Design review of a minibinder against a Diaporthales EthD domain-containing protein

The binder covered a helical stretch of the target, an EthD domain-containing protein from Diaporthales, together with a neighbouring loop and strand. This surface combined nonpolar side chains and exposed backbone with a few charged residues.

Target sequence: MASTTSHVTVLYPNKEGYKFDMDYYLKKHMPLVQDKWGSFGLKQYYVTDLRGEDQPYTVTCTLVWEGGLEGFAKGVEAAGAEVMGDVSNFSSEQPLLIKGSVVGTMN

Starting binder, 84 residues: QNAFSIFNAEMFRRALERLLERMPPERALRRAENLLRFFLANIEAEAEFLGDPEYYERLREEFEEVAREFVEEILRRRRERERQ

Predicted starting complex, target first:
Amino acid sequence: MASTTSHVTVLYPNKEGYKFDMDYYLKKHMPLVQDKWGSFGLKQYYVTDLRGEDQPYTVTCTLVWEGGLEGFAKGVEAAGAEVMGDVSNFSSEQPLLIKGSVVGTMN
Amino acid sequence: QNAFSIFNAEMFRRALERLLERMPPERALRRAENLLRFFLANIEAEAEFLGDPEYYERLREEFEEVAREFVEEILRRRRERERQ
């Protein structure tokens, strides 16, 4: 029985004058995300700090979803307003999402 | 409707209904505004990638109608409270 693992990567744009509170993000926002979405299949996340470089994004977070993107969609339906509603507490920029199925990994 | 969007107006409506289940209407309204901004930013990015401004406008209208319905529901509940 194949179970599809998917990634949702959250991307915070690098725009002149942006503000991003990493301490709040790690200590408040990501625990909220885990609390709200863990039961829908969110099994892991990775926050990557890209600030200080001339790159299109300042921070990314990859959310790892066991059981595919249906879990993410159900999580957004159930608690997306609460999770996304917290964004103004740490970021001047609305994040963008990219998403897809994992089709390869190291053994 | 394409591979880039797993969000639609019906999902947005259901997300907003859950806000009213969990918090006072005024807080729910602020959360709803942030969620709307999130969806519209992503729809705009998708439309720009596709070169399809009509895609953005159609989806924006659907999401904004859901937001308008939500505000109307909040106002309806406030009026009912004031009668009691």

All structures and effects on binding here were computed predictions, not measurements.

At the start, the binder's first helix lay along the target from Ala73 to Glu82, and its second helix reached from the target's Ala81 across to Leu97. Below, swaps always refer to the binder, and each contact gives the binder residue first and its target partners second. The parent is the best design at that point.

The first variant combined L19K, M23V and R37M. In the parent, Leu19 of the first helix rested on Ala81, Met23 in the following loop grazed Glu82, and Arg37 of the second helix lay against Gln94. The predicted verdict was reduced binding, so the parent stayed. No reliable complex emerged, though a lysine's charge might be poorly accommodated against the target's small, nonpolar Ala81.

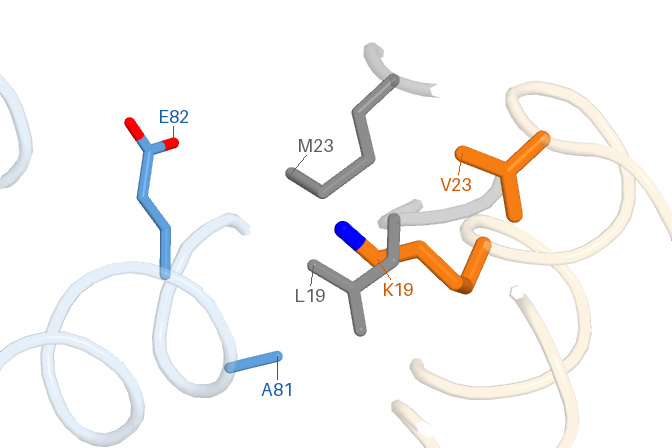
L19K and M23V near the target's Ala81 and Glu82, with old side chains gray, new ones orange and target residues blue. Only one of the repeated predictions is pictured each time, with dashes for its possible hydrogen bonds; the text counts only contacts that most of the models share.

Next came R31K and V71I. Arg31, in the second helix, touched Gly85 and hydrogen-bonded to its backbone, while Val71 in the third helix had no lasting target contact. The computed binding call was a gain, and both swaps were carried forward. Lys31 settled against Ala81, Phe7 reached Met84, and Ile71 stayed off the interface. The shorter lysine may have let the binder reseat, but neither swap was tested alone.

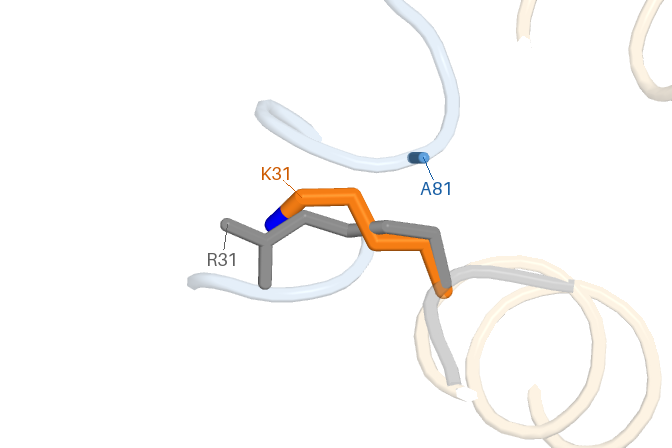
R31K beside the target's Ala81, with the old binder laid onto the new pose.

I6W, M11F and R14F introduced three aromatic rings. Ile6, in the N-terminal loop, had touched Val8, Phe72 and Lys99. In the first helix, Met11 had covered Ala73 and Val76, and Arg14 had formed a salt bridge with Glu77. Predicted affinity was far lower than the parent's, and the variant could not be placed with confidence. Crowding and removal of the charge pair were both plausible causes.

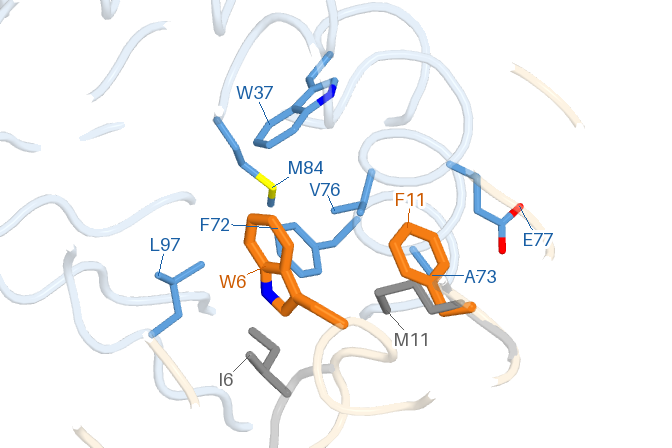
I6W and M11F laid onto the parent's pose, near the target's Phe72, Ala73, Val76 and Glu77.

Another variant paired I6L, at the same loop position, with A41T, where Ala41 of the second helix met Gln94. The modelled call was worse, and the parent stood. Leu6 kept Phe72 and Lys99 but lost Val8, Thr41 only brushed Gln94 and Leu96, and Phe7 left Met84. Looser packing may have been responsible.

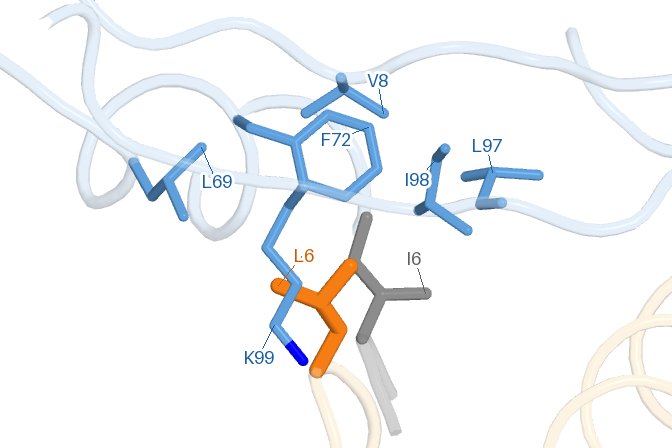
I6L among the target's Val8, Leu69, Phe72 and Lys99.

I6L and A41T were then tried with L35F, at a second-helix leucine that touched Ala81. This combination was predicted to enhance binding and became the parent. Phe35 spread across Val76, Gly80, Ala81 and Met84, while Leu6 met Leu69 and Lys99, and Thr41 met Gln94. Only L35F separated this variant from the previous one, so it earned the credit in this background. Its ring probably filled a shallow nonpolar hollow over the target's glycine and alanine.

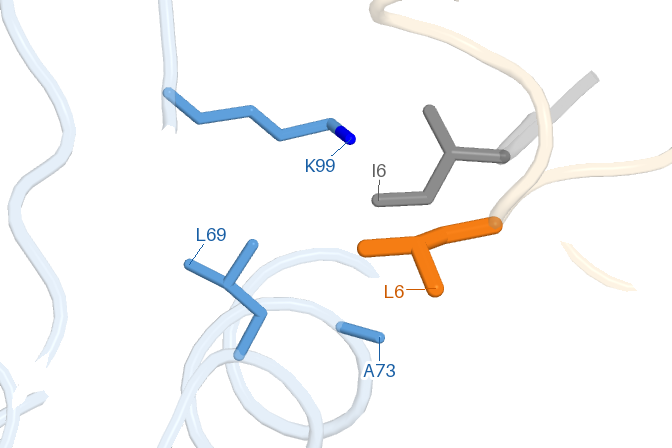
I6L near the target's Leu69, Ala73 and Lys99, with the old binder laid onto the new pose.

A3L and K31L followed. Ala3, in the N-terminal loop, had scarcely reached Lys99, while Lys31 by now lay on Gly85 and formed a salt bridge with Asp86. The swaps were expected to make the binder bind better, and both were kept. Leu3 found Leu97, Leu31 covered Ala81, Glu82 and Gly85, and Gln1 gained a backbone hydrogen bond to Lys99. The added nonpolar contact apparently outweighed the lost charge pair.

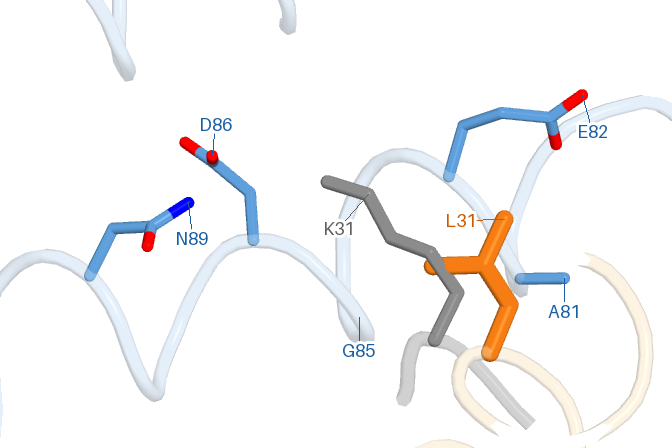
K31L beside the target's Ala81, Glu82, Gly85 and Asp86.

L19Y and F38L changed the leucine resting on Ala81 and the second-helix ring lying on Met84 and Leu97. The predicted verdict was sharply reduced binding. Tyr19 hydrogen-bonded to the backbone of Ala81, but Leu31 came off Gly85 and Asn34 lost its hydrogen bond there. Leu38 kept Met84 and traded Leu97 for Pro95. Extra bulk at one site, less reach at the other, or both could have mattered.

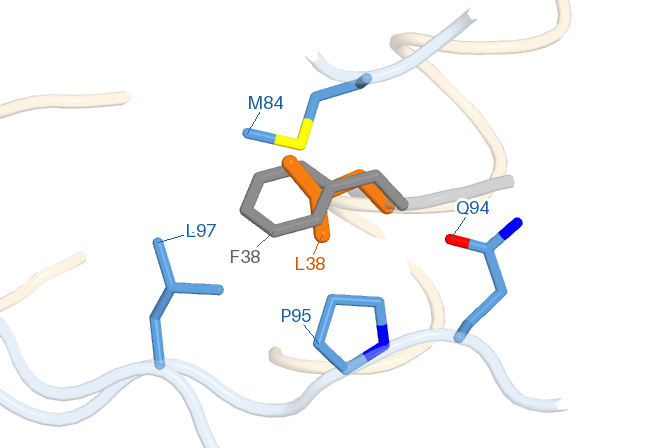
F38L among the target's Met84, Gln94, Pro95 and Leu97.

R30K and N34G both fell in the second helix, where Arg30 skimmed Gly85 and Asn34 sat against it with a hydrogen bond to its backbone. The computed call was a gain, and this variant became the parent. Lys30 made no lasting contact, and Gly34 only grazed Met84, Gly85 and Gln94. These contacts did not explain the gain, although removing a side chain may have eased a tight approach.

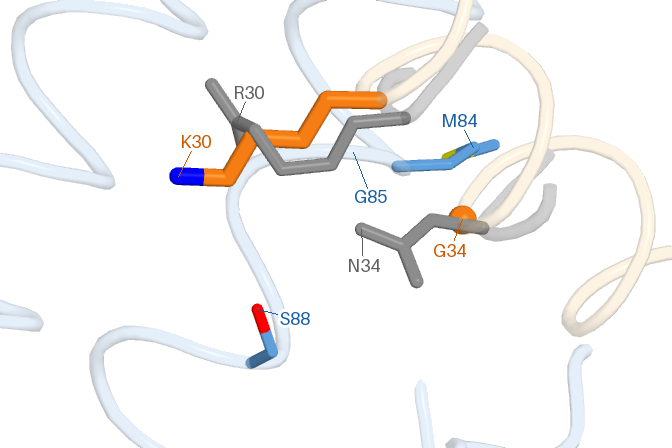
N34G and R30K near the target's Met84, Gly85 and Ser88.

L3D and R22Q were tried together. Leu3 had leaned on Leu97, and Arg22 in the first helix had paired with Glu82 and hydrogen-bonded to the backbone of Ala78. Modelled affinity fell far below the parent's. Asp3 had no stable partner, and Gln22 hardly reached Glu82. The variant probably suffered because aspartate suits a nonpolar surface poorly, because neutral glutamine cannot form a salt bridge, or both.

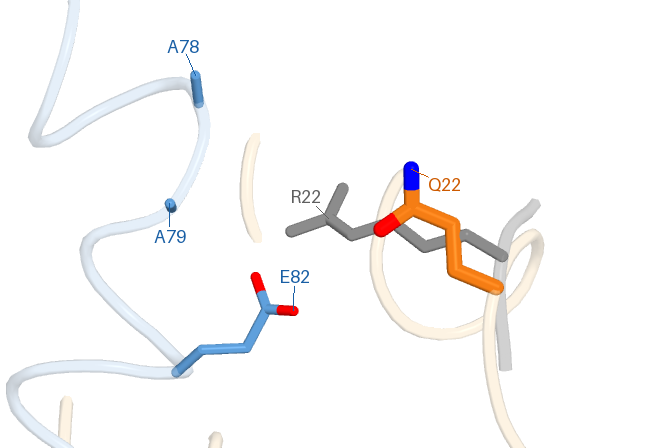
R22Q beside the target's Ala78, Ala79 and Glu82.

L3W and L19F enlarged the leucines that touched the target's Leu97 and Ala81, respectively. The prediction came out far worse. Trp3 moved onto Phe72, Ala73, Val76 and Lys99, and Phe19 touched Ala81 and Glu82, but Leu6 and Phe7 both lost Phe72. The tryptophan seemed to displace its loop neighbours, though Phe19 may have shared the blame.

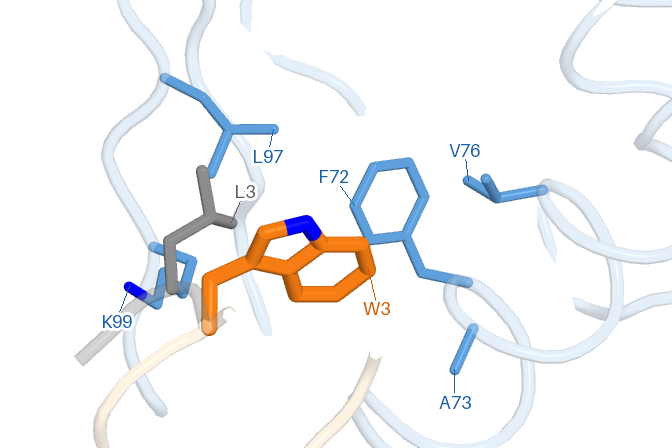
L3W among the target's Phe72, Ala73, Val76, Leu97 and Lys99.

N2S, E17D and F39V altered lightly engaged positions: Asn2 brushed Lys99, Glu17 had no regular partner, and Phe39 brushed Val76. They were predicted to do little to binding and were not kept. Ser2 still grazed Lys99, while Asp17 and Val39 stayed clear of the target. The binder's N-terminal loop lost some packing, perhaps offset by Met11 reaching Ala73 and Phe38 reaching Pro95.

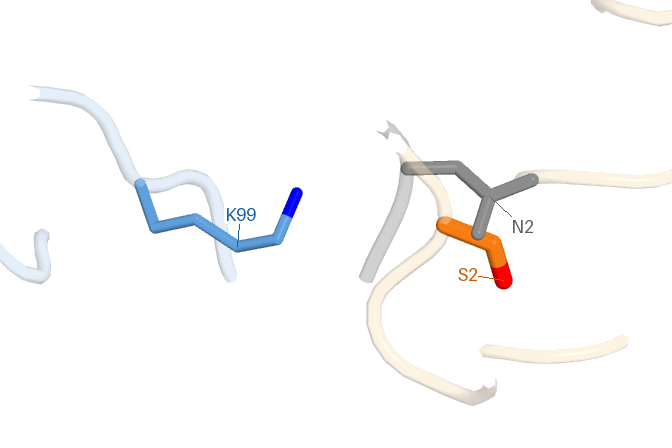
N2S beside the target's Lys99.

R37K and A47S lay in the second helix, where Arg37 rested on Gln94 and Ala47 was off the interface. The variant was expected to bind much as before, so the parent remained. Lys37 kept the Gln94 contact and Ser47 made none, suggesting that either long, basic side chain served at position 37.

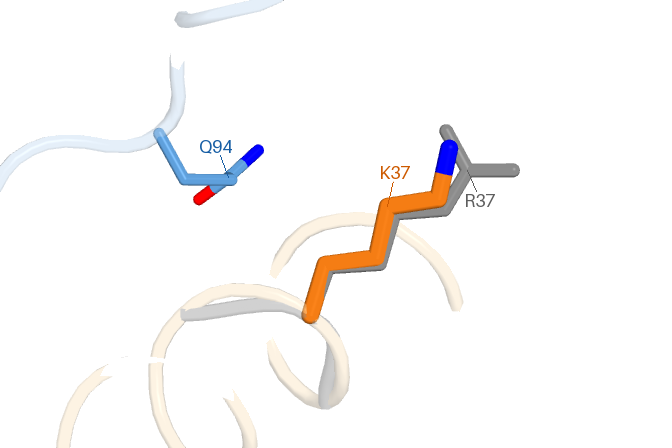
R37K beside the target's Gln94.

R14T and R22W replaced the first-helix arginines that formed salt bridges with the target's Glu77 and Glu82. The computed verdict was reduced binding. Thr14 still touched Glu77, but Trp22 had no settled contact, giving up the hydrogen bond to Ala78 as well. Losing the positive charges opposite these glutamates was the likely cost.

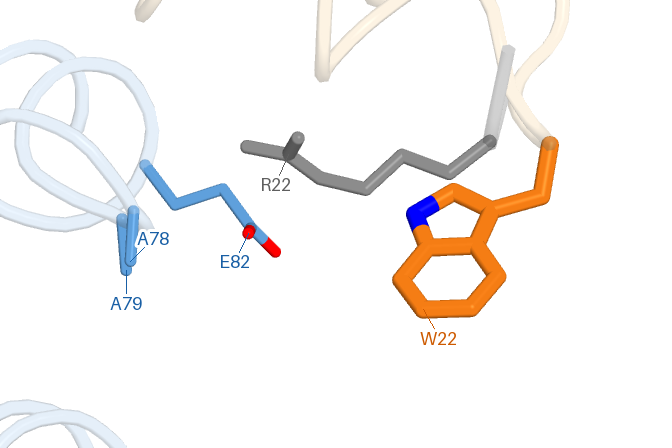
R22W near the target's Ala78, Ala79 and Glu82.

L19Y returned alongside T41H, in a parent whose Leu19 touched Ala81 and whose Thr41 touched Gln94. The predicted call was a large loss. Tyr19 and His41 hydrogen-bonded to the backbones of Ala81 and Gln94, respectively, and His41 also reached Leu96, yet Leu31 again left Gly85. That recurrence suggested that tyrosine wedged the surfaces apart, although it was never tested alone.

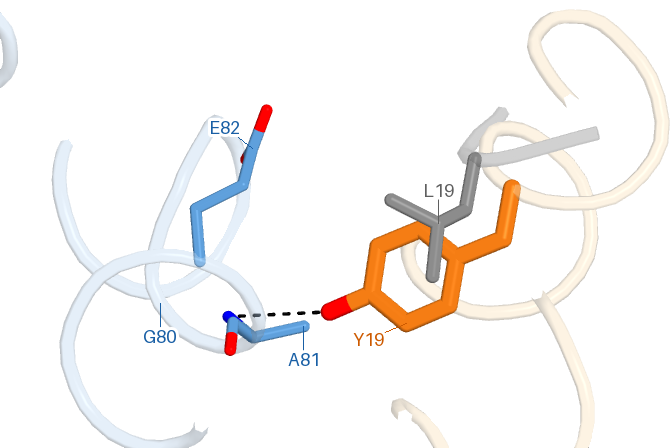
L19Y beside the target's Gly80, Ala81 and Glu82.

A15R and L31S changed a first-helix alanine lying against Glu77 and the leucine covering Ala81, Glu82 and Gly85. Predicted affinity was far lower than the parent's, with no dependable pose to inspect. Arginine may not have fitted where alanine sat, despite the nearby negative charge, and serine would have offered little nonpolar surface.

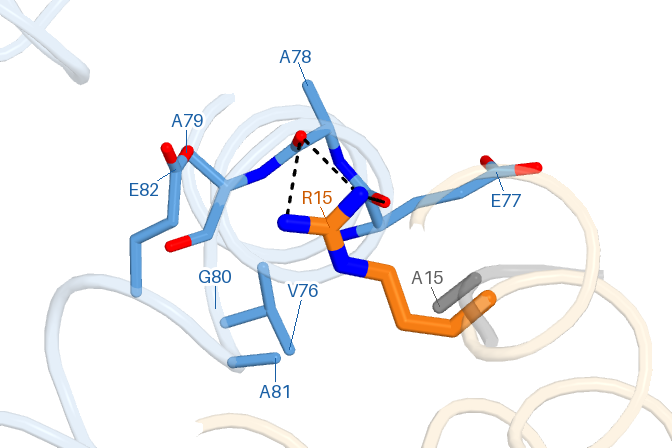
A15R near the target's Val76, Glu77, Ala78 and Ala81.

L31I and G34A reshaped that same leucine and added a methyl group to the glycine skimming Met84, Gly85 and Gln94. The modelled call was worse. Ile31 retained only Ala81, and Ala34 brushed Met84 and Gly85. Branching nearer the backbone, or the added methyl, may have spoiled a close fit.

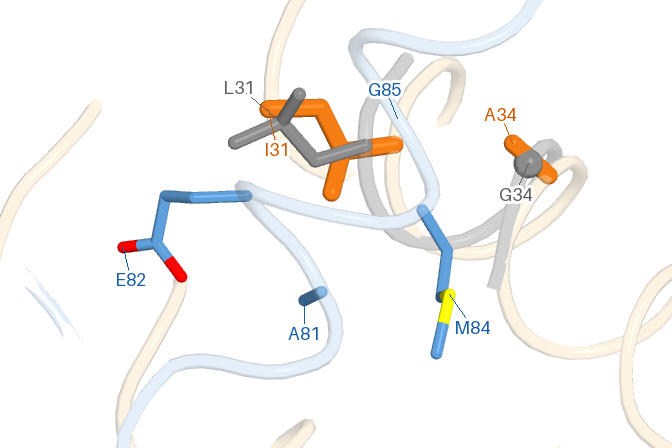
L31I and G34A near the target's Ala81, Glu82, Met84 and Gly85.

P24R, E33I and L75E changed a loop, the second helix and the third helix, all at positions without persistent target contact. They were predicted to leave binding about the same and were not kept. The new residues also stayed off the target, which probably explained the indifference.

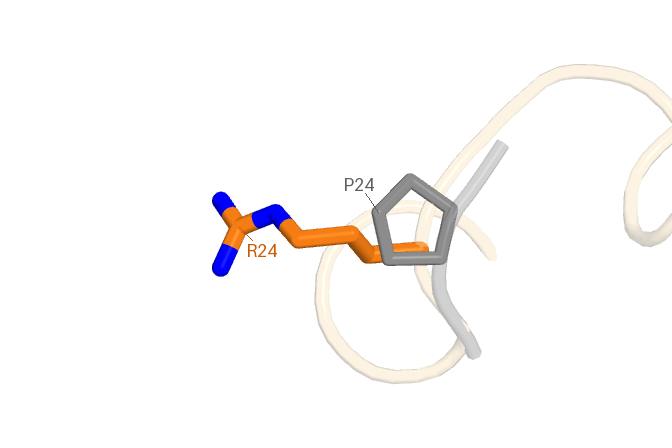
P24R, with no target residue close enough to be drawn.

The best design overall was the parent established by R30K and N34G. It differed from the start by A3L, I6L, R30K, R31L, N34G, L35F, A41T and V71I, had a confidently modelled interface, and was predicted to bind far better.

Final binder: QNLFSLFNAEMFRRALERLLERMPPERALKLAEGFLRFFLTNIEAEAEFLGDPEYYERLREEFEEVAREFIEEILRRRRERERQ

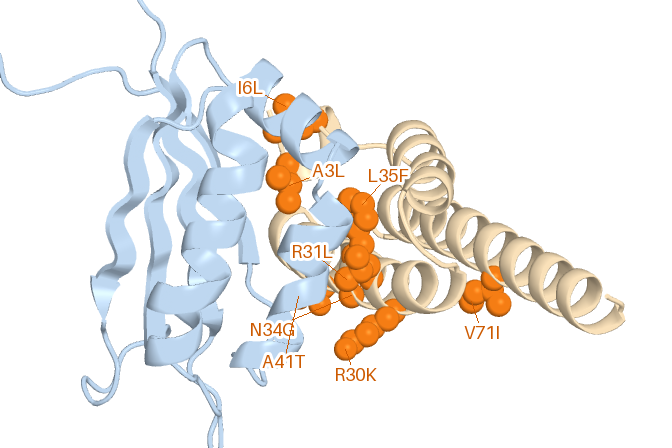
The final complex, with the target pale blue, the binder pale orange and side chains that differ from the start as orange spheres.

The predictions favored a closely fitted nonpolar centre over the target's Val76 to Gly85. The clearest evidence was for the binder's Phe35, while support for its Leu19, Leu31, Gly34 and Phe38 came from combined swaps. Beside that centre, the favored design paired Arg14 with Glu77 and Arg22 with Glu82. In the loop, Leu3 covered Leu97, and Leu6 and Phe7 gathered on Phe72. Asn42 hydrogen-bonded to the backbone of Pro95 and Leu97, though it was never varied.

The predictions disfavored variants with rings or a charge at binder position 19, tryptophan at 3 or 6, aspartate at 3, arginine at 15, serine or isoleucine at 31, or loss of the arginines at 14 and 22. Because these swaps came in groups, each remained a suspect only. Overall, the modelled target rewarded side chains sized to its surface, and new hydrogen bonds did not rescue variants whose packing was disturbed.